# Minibinder design against an HTH iclR-type domain-containing protein

The target was an HTH iclR-type domain-containing protein from Halobacteriales.

Target sequence: MKIIEAFVQERGRDLSVSDVARLADTARSTVYQHLDDLEELGVIEFARSTGDGHSKRYQLNEESEIADLLYKLEGVTLRHLLELDGELEN

Starting binder: SAFEADLADWSDDELEALLEDALDITDAAIDALRRKYESVVASSGEDEEDLASLEEVFEMLVDYLRARKRRLRRVLARLRLRKRARQ

Predicted starting complex, target first:
């Protein structure tokens, strides 16, 4: 789920739908399909609308247990474990 | 935290404990996600299409976490083989 990885990698920043699509390397339509459900599951939260009126910005819901656990799993910890896996494989 | 340090300096025992903790974190994330999903479903008043969409995203997230769990298990198994070979 590359959309989740985008929010975890950009923890503490708000992202537009276009930002998420770019970071996740996916279509904006795919992002739109999932945003409401991800917000309802408490993974992300609405942050603000821009003054141009065209884009909402979302961020990782840092106060949720789910988002905190995803961050711990996805962040520096998981990257280091994946590097270890490469070393062990060889 | 444990993950701020260069892992190259860690013993195999420390790395094993780290991998076991990562597996526990993965399970905790699945449990937290399931509890939230069940809470949203129980809140009633959602129409059938909205609940179907939510279920789809929930299952995608669970599958994502399960795939990560499988990879972590493979790494742990390889590490345990290395530890045995070094003893």
């Amino acid at each position: 789920m590359k959309i989740i990885e985008a929010f975890v990698q950009e923890r503490g920043r708000d992202l537009s739908v276009s930002d998420v699509a770019r970071l996740a390397d996916t279509a904006r339509s795919t992002v739109y399909q999932h945003l409401d459900d991800l917000e309802e599951l408490g993974v992300i939260e609405f942050a603000r609308s821009t003054g141009d009126g065209h884009s909402k910005r979302y961020q990782l819901n840092e106060e949720s247990e789910i988002a905190d656990l995803l961050y711990k799993l996805e962040g520096v910890t998981l990257r280091h474990l994946l590097e270890l896996d490469g070393e062990l494989e060889n | 935290s444990a993950f701020e340090a260069d892992l190259a300096d860690w013993s195999d025992d420390e790395l094993e404990a780290l991998l076991e903790d990562a597996l526990d974190i993965t399970d905790a994330a699945i449990d937290a996600l399931r509890r939230k999903y069940e809470s949203v479903v129980a809140s009633s008043g959602e129409d059938e299409e909205d609940l179907a969409s939510l279920e789809e995203v929930f299952e995608m997230l669970v599958d994502y976490l399960r795939a990560r769990k499988r990879r972590l298990r493979r790494v742990l198994a390889r590490l345990r083989l290395r530890k045995r070979a070094r003893q």

All structures and effects described here were predicted, and none was measured.

## Round 1

The mutation V75->I changed a residue in the binder's second helix that rested against target D85. It was predicted to be harmless but no improvement, so the starting design remained the parent, the best design so far. Isoleucine also reached target L81 and L84, but two contacts elsewhere were lost, perhaps cancelling the gain.

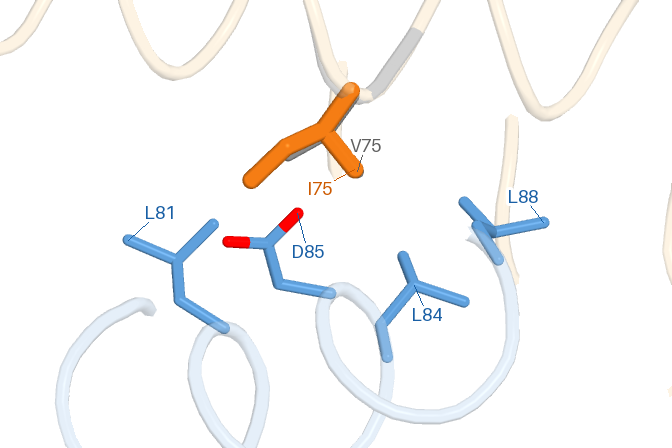
Binder V75->I beside target L81, L84 and D85, with the old side chain gray, the new one orange and target residues blue. Throughout, dashed lines are the polar contacts of just the one model drawn; a bond that most other predictions lack is treated as absent in the text.

## Round 2

Binder Y37->Q replaced a first-helix tyrosine lying against target L41, and L65->E a second-helix leucine that grazed target L70 and L73. The pair came out far behind in the prediction and was dropped. No reliable binding arrangement emerged. Polar groups, especially a charged one, may have been costly beside these leucines.

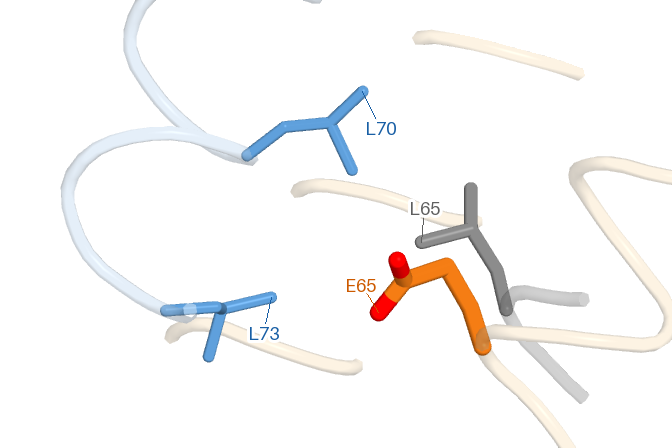
Binder L65->E with target L70 and L73.

## Round 3

In the second helix, binder L61->W and R68->G were combined. L61 had touched target M1 and I4, while R68 had formed salt bridges with target E5 and E74. Predicted affinity decreased sharply, and the parent stayed. The complex could not be modelled with confidence. Tryptophan may have been too bulky, while glycine could form no salt bridges and tends to destabilize helices.

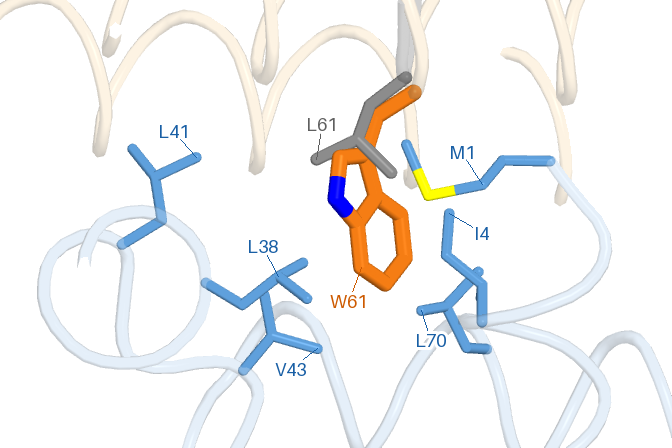
Binder L61->W among target M1, I4, L38 and L41.

## Round 4

This round combined binder A32->F, Y37->I, Y64->K and R71->Y. A32 had touched target E65, Y37 target L41, and R71 target L82 and D85. Y64 had lain against target M1 and hydrogen-bonded to target E5 and E74. The set was computed to be strongly unfavorable and was discarded. Its placement was too uncertain to assign contacts or blame, though losing two aromatic interface residues could have mattered.

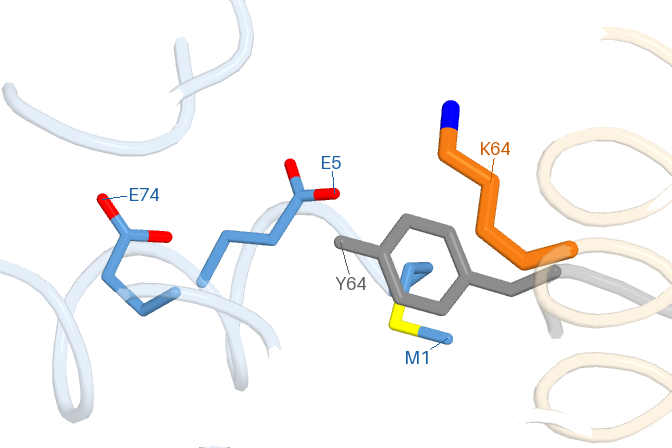
Binder Y64->K near target M1, E5 and E74.

## Round 5

Binder V57->T altered a second-helix valine that sat against target H34, D37 and L38. Predicted affinity increased, and the variant became the parent. Threonine hydrogen-bonded to target H34 and D37 while still touching L38, although a few contacts elsewhere disappeared. It has nearly valine's shape, with a hydroxyl in place of one methyl, so it probably satisfied the polar neighbors without giving up the fit.

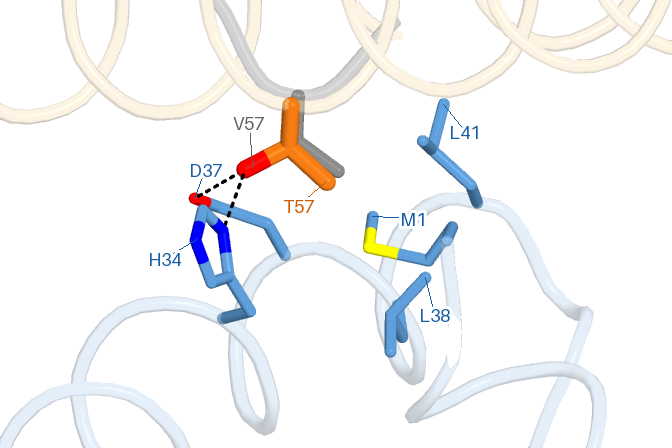
Binder V57->T with target H34, D37 and L38.

## Round 6

Binder L7->K lay in the N-terminal loop, where leucine touched target H80. It came with L54->R in the second helix, where leucine covered target D37 and L41. The variant came out behind in the prediction and was not kept. K7 still met target H80, but R54 traded its contacts for a salt bridge with target E40. An exposed charge pair was probably poor compensation for uncovering target L41.

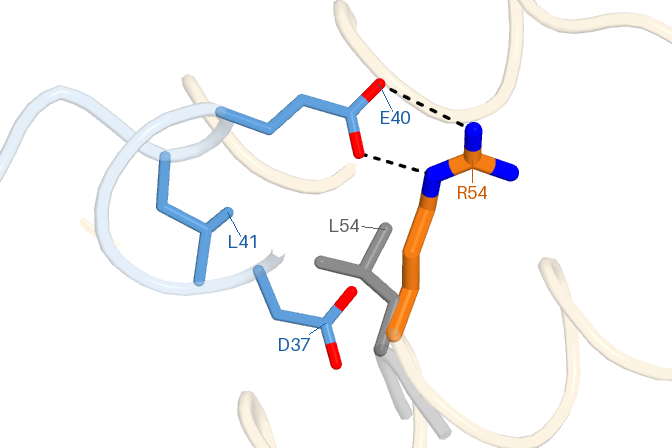
Binder L54->R near target D37, E40 and L41.

## Round 7

Binder L54->S removed the same leucine from target D37 and L41, while R78->K replaced a second-helix arginine that bridged target D85 and E89 and touched L88. Together they were predicted to be very harmful, leaving the parent unchanged. Serine only brushed target D37 and E40, and lysine kept target D85 and L88 but lost E89. Both the missing hydrophobic cover and the missing salt bridge may have contributed.

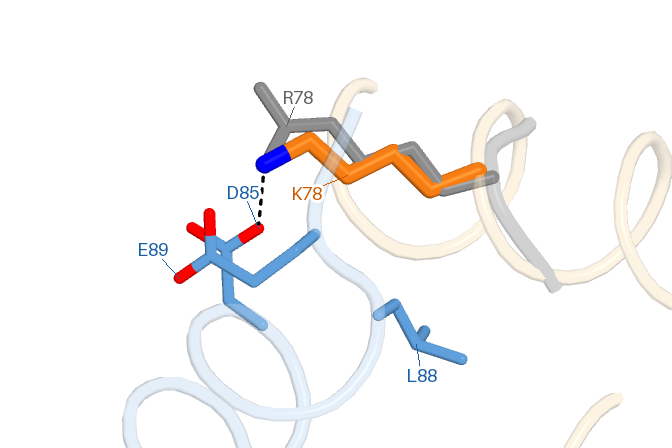
Binder R78->K with target D85, L88 and E89.

## Round 8

Two binder leucines were exchanged, L7->V next to target H80 and L61->I next to target M1, I4 and L38. The result came out ahead in the prediction, and both mutations were carried forward. V7 retained target H80, I61 kept only target I4, and binder L33 gained a contact with target L41. The branched side chains may have let the helices settle better, but the contacts offered no clear explanation.

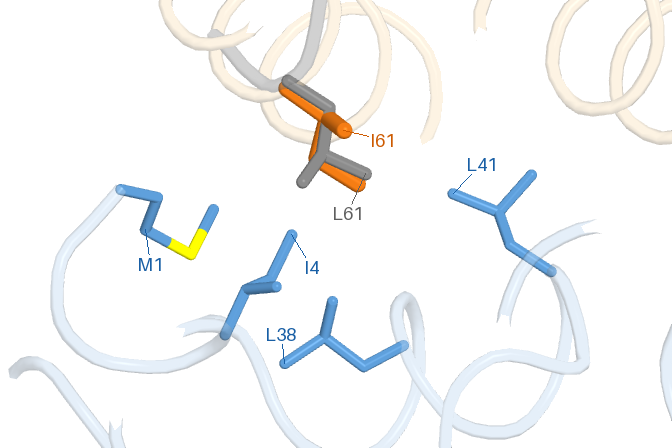
Binder L61->I among target M1, I4, L38 and L41.

## Round 9

The mutation A8->R affected a binder loop residue with no consistent target contact. Predicted affinity was essentially unchanged, and the parent was retained. Arginine only skimmed target E83, probably too loosely for the opposite charges to matter.

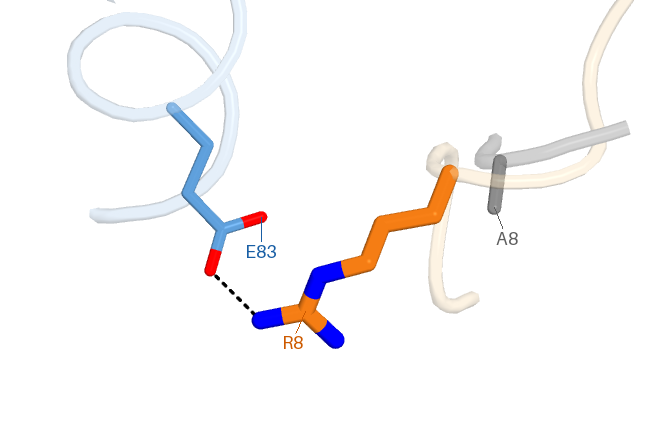
Binder A8->R near target E83.

## Round 10

Binder K36->I, S53->R, R71->S and R82->Y were made together. K36 had touched target L41, S53 had hydrogen-bonded to target D37, R71 had grazed target L82 and D85, and R82 had rested on target L88. Predicted affinity decreased greatly, so none was kept. I36 reached target L41 and I66, and R53 formed a salt bridge with target D37, but S71 and Y82 made no lasting contact. Removing two arginines near the target's acidic C-terminal end may have outweighed the gains.

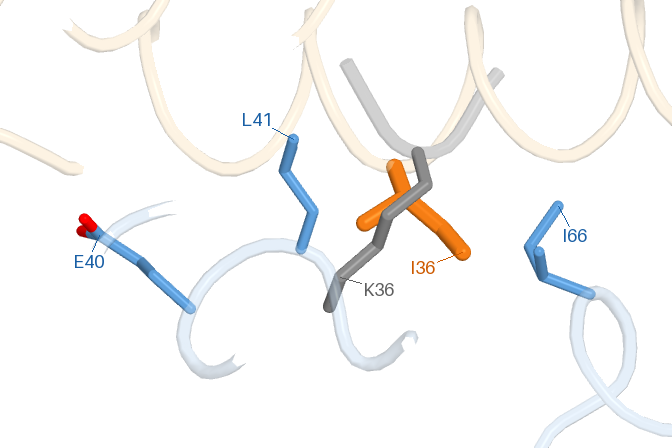
Binder K36->I beside target E40, L41 and I66.

## Round 11

Binder F3->N and E4->P changed the N-terminal loop, and Y64->W and L79->R the second helix. F3 had brushed target G75 and H80, and E4 had no steady partner. Y64 had lain against target M1 and E5, hydrogen-bonding to the latter, and L79 had grazed target L88. The combination was computed to be favorable and became the parent.

The binder shifted on the target. W64 kept the tyrosine's contacts and added target I4 and L70, R79 formed a salt bridge with target D85, and the P4 backbone hydrogen-bonded to target T77. N3 had no regular partner. Binder V7 and W10 also gained target T77, while binder R78 lost its salt bridge to target D85. The larger ring, added charge and stiffer loop could each have helped, but none was tested alone.

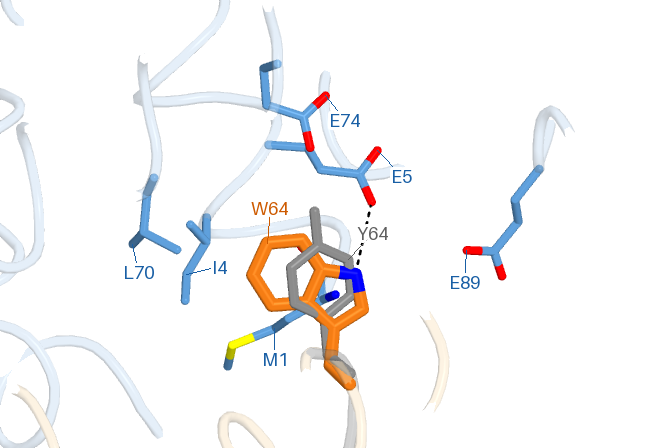
Binder Y64->W with target M1, I4, E5 and L70.

## Round 12

In the first helix, binder T26->M lengthened a residue that only just reached target L73. This was predicted to be harmful and was dropped. Methionine did settle against target L73, but binder W10, L33 and M60 lost their contacts with target T77, I66 and M1, respectively. The extra bulk may have nudged the binder away from these other sites.

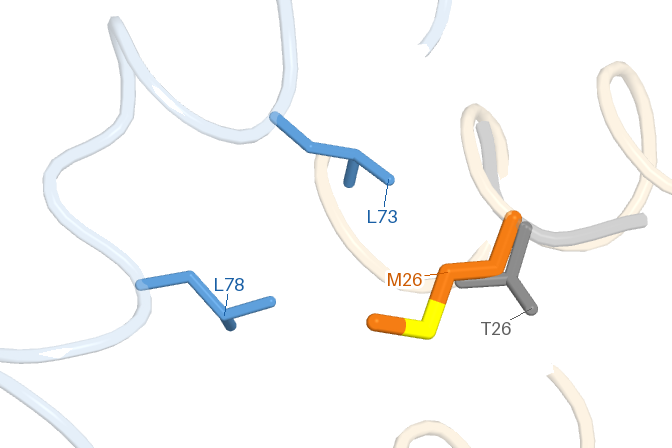
Binder T26->M beside target L73 and L78.

## Round 13

Binder A67->E added a charge at a second-helix position with no regular target partner. The variant came out level with the parent in the prediction and was not adopted. Glutamate made no steady contact either, which probably explained the tolerance.

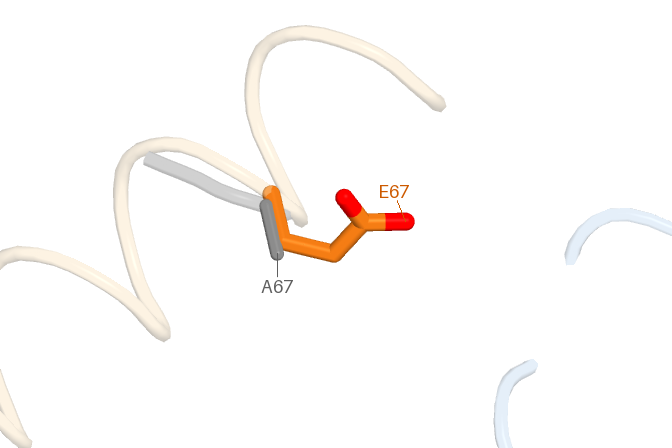
Binder A67->E, with no target residue close enough to be drawn.

## Round 14

This round joined binder L19->I, A29->L, L54->H and V75->N. L19 had touched target L81, A29 target L69, L54 target D37 and L41, and V75 target D85 and E87. Predicted affinity decreased, and the parent stood. I19 kept its partner, L29 added target I66 and L70, and H54 and N75 hydrogen-bonded to target D37 and D85, respectively. However, target L41 lost both binder residues 33 and 54. As in rounds 6 and 7, uncovering that leucine was a plausible cost.

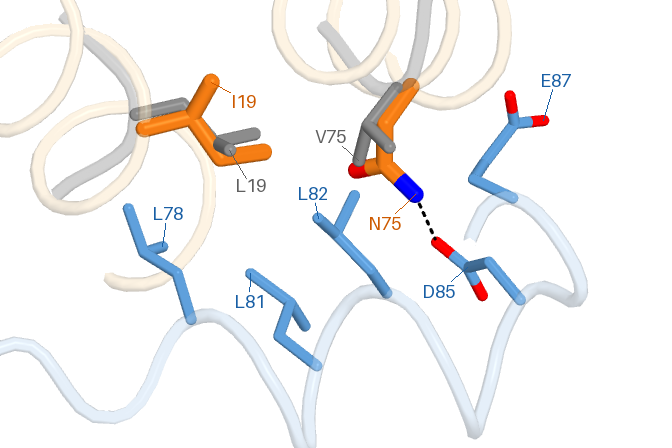
Binder V75->N and L19->I with target L81, L82, D85 and E87.

## Round 15

The binder mutations were A28->P, R35->S, E46->P and L72->G. A28 had touched target L69, R35 had formed a salt bridge with target E65, loop residue E46 had sat near the like-charged target E40, and L72 had rested on target L78. The set was computed to be unfavorable and was set aside. None of the new residues held a target contact, and the binder shifted, losing loop contacts with target T77 and H80. Lost interactions, plus proline and glycine within helices, probably outweighed any relief of repulsion.

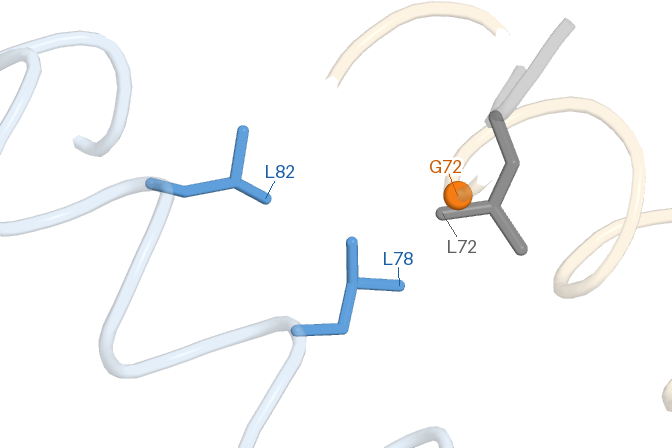
Binder L72->G near target L78 and L82.

## Round 16

Binder I61->K and V75->K put lysines where isoleucine had met target I4 and valine had met target D85 and E87. The pair fell far behind in the prediction and was rejected. No dependable complex was obtained. Burying a charge at the hydrophobic position 61 seemed the likelier problem, since position 75 had acidic neighbors.

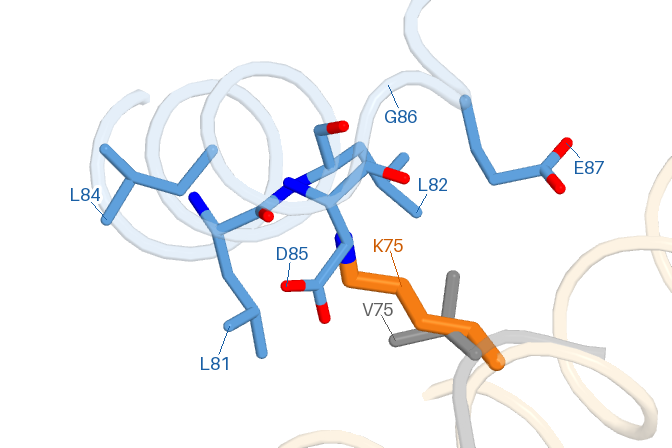
Binder V75->K laid onto the parent's pose, near target L82, D85 and E87.

## Round 17

Binder A5->G changed a loop residue whose backbone hydrogen-bonded to target H80. It was predicted to be harmless, without displacing the parent. That bond disappeared, as did the contact between binder V7 and target T77, suggesting that neither was essential.

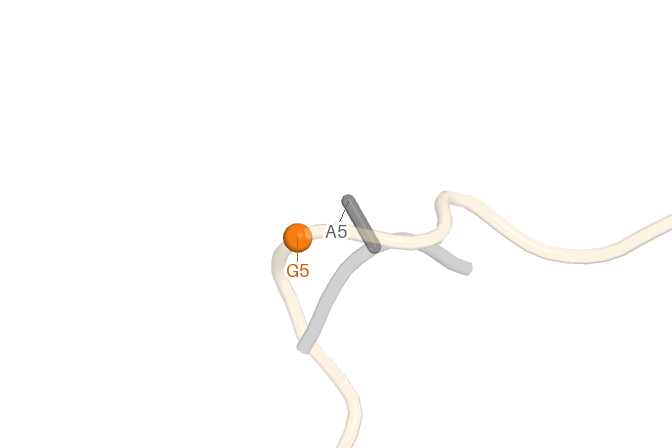
Binder A5->G, with no target residue near enough to be shown.

## Round 18

In the first helix, binder I25->L replaced a residue lying across target L69, K72 and L73. Predicted affinity hardly moved, and isoleucine stayed. Leucine kept target K72 and L73, apparently offering similar hydrophobic cover despite losing L69.

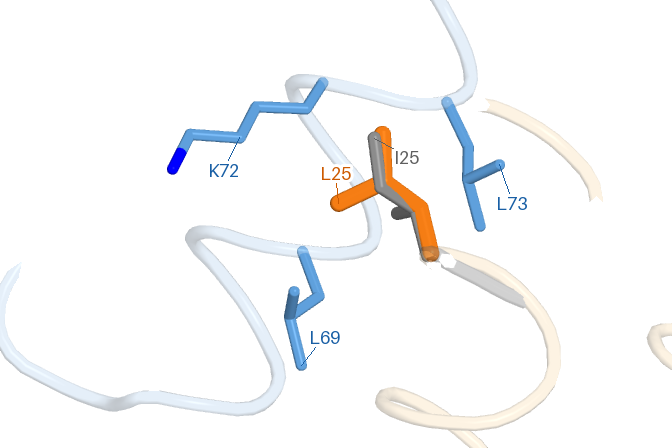
Binder I25->L with target L69, K72 and L73.

## Round 19

Binder D6->N changed a loop residue without a steady partner, and L72->F a second-helix residue touching target L78. The pair was computed to be neutral and was not carried forward. N6 remained unengaged, while F72 added target L73 and L82. Binder R68 lost its contact with target L73, so the ring may only have redistributed the packing.

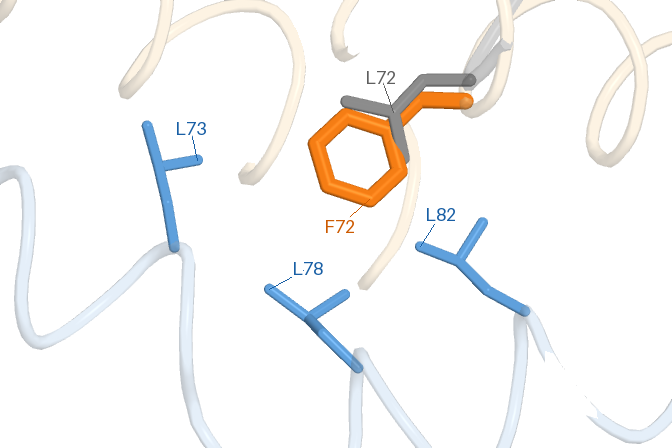
Binder L72->F among target L73, L78 and L82.

## Final design

The best design came from round 11 and carried F3->N, E4->P, L7->V, V57->T, L61->I, Y64->W and L79->R. It came out far ahead of the start in the prediction, with a confidently modelled interface.

Final binder: SANPADVADWSDDELEALLEDALDITDAAIDALRRKYESVVASSGEDEEDLASLEETFEMIVDWLRARKRRLRRVLARRRLRKRARQ

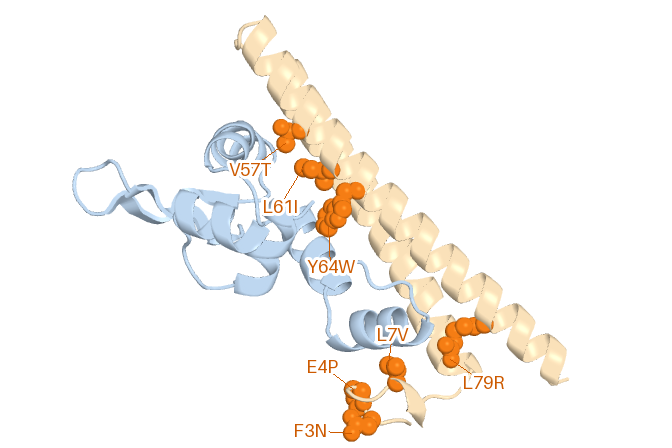
The final complex, with the target pale blue, the binder pale orange and the side chains that differ from the start as orange spheres.

## What the predictions favored

The predictions favored hydrophobic cover over the target's nonpolar surface. Binder L33, Y37 and L54 covered target L41, and I61 and W64 covered target I4. Binder I25, A28 and A29 met target L69, while V7, L15, L18, L19 and L72 lined target L78 and L81.

Polar groups were favored where they had matching partners. The only gain traced to a single mutation was binder T57, a small hydroxyl-bearing residue beside target H34 and D37. Binder arginines 68, 71, 74, 78, 79 and 82 paired with target E74, D85, E87 and E89.

Changes to avoid, mostly inferred from combined mutations, were polar replacements for binder L54, charge at 61 or 65, tryptophan at 61, methionine at 26, loss of Y37 or the interface arginines, and glycine or proline inside the helices. Extra contacts alone, as with isoleucine at 75 or phenylalanine at 72, did not ensure higher predicted affinity.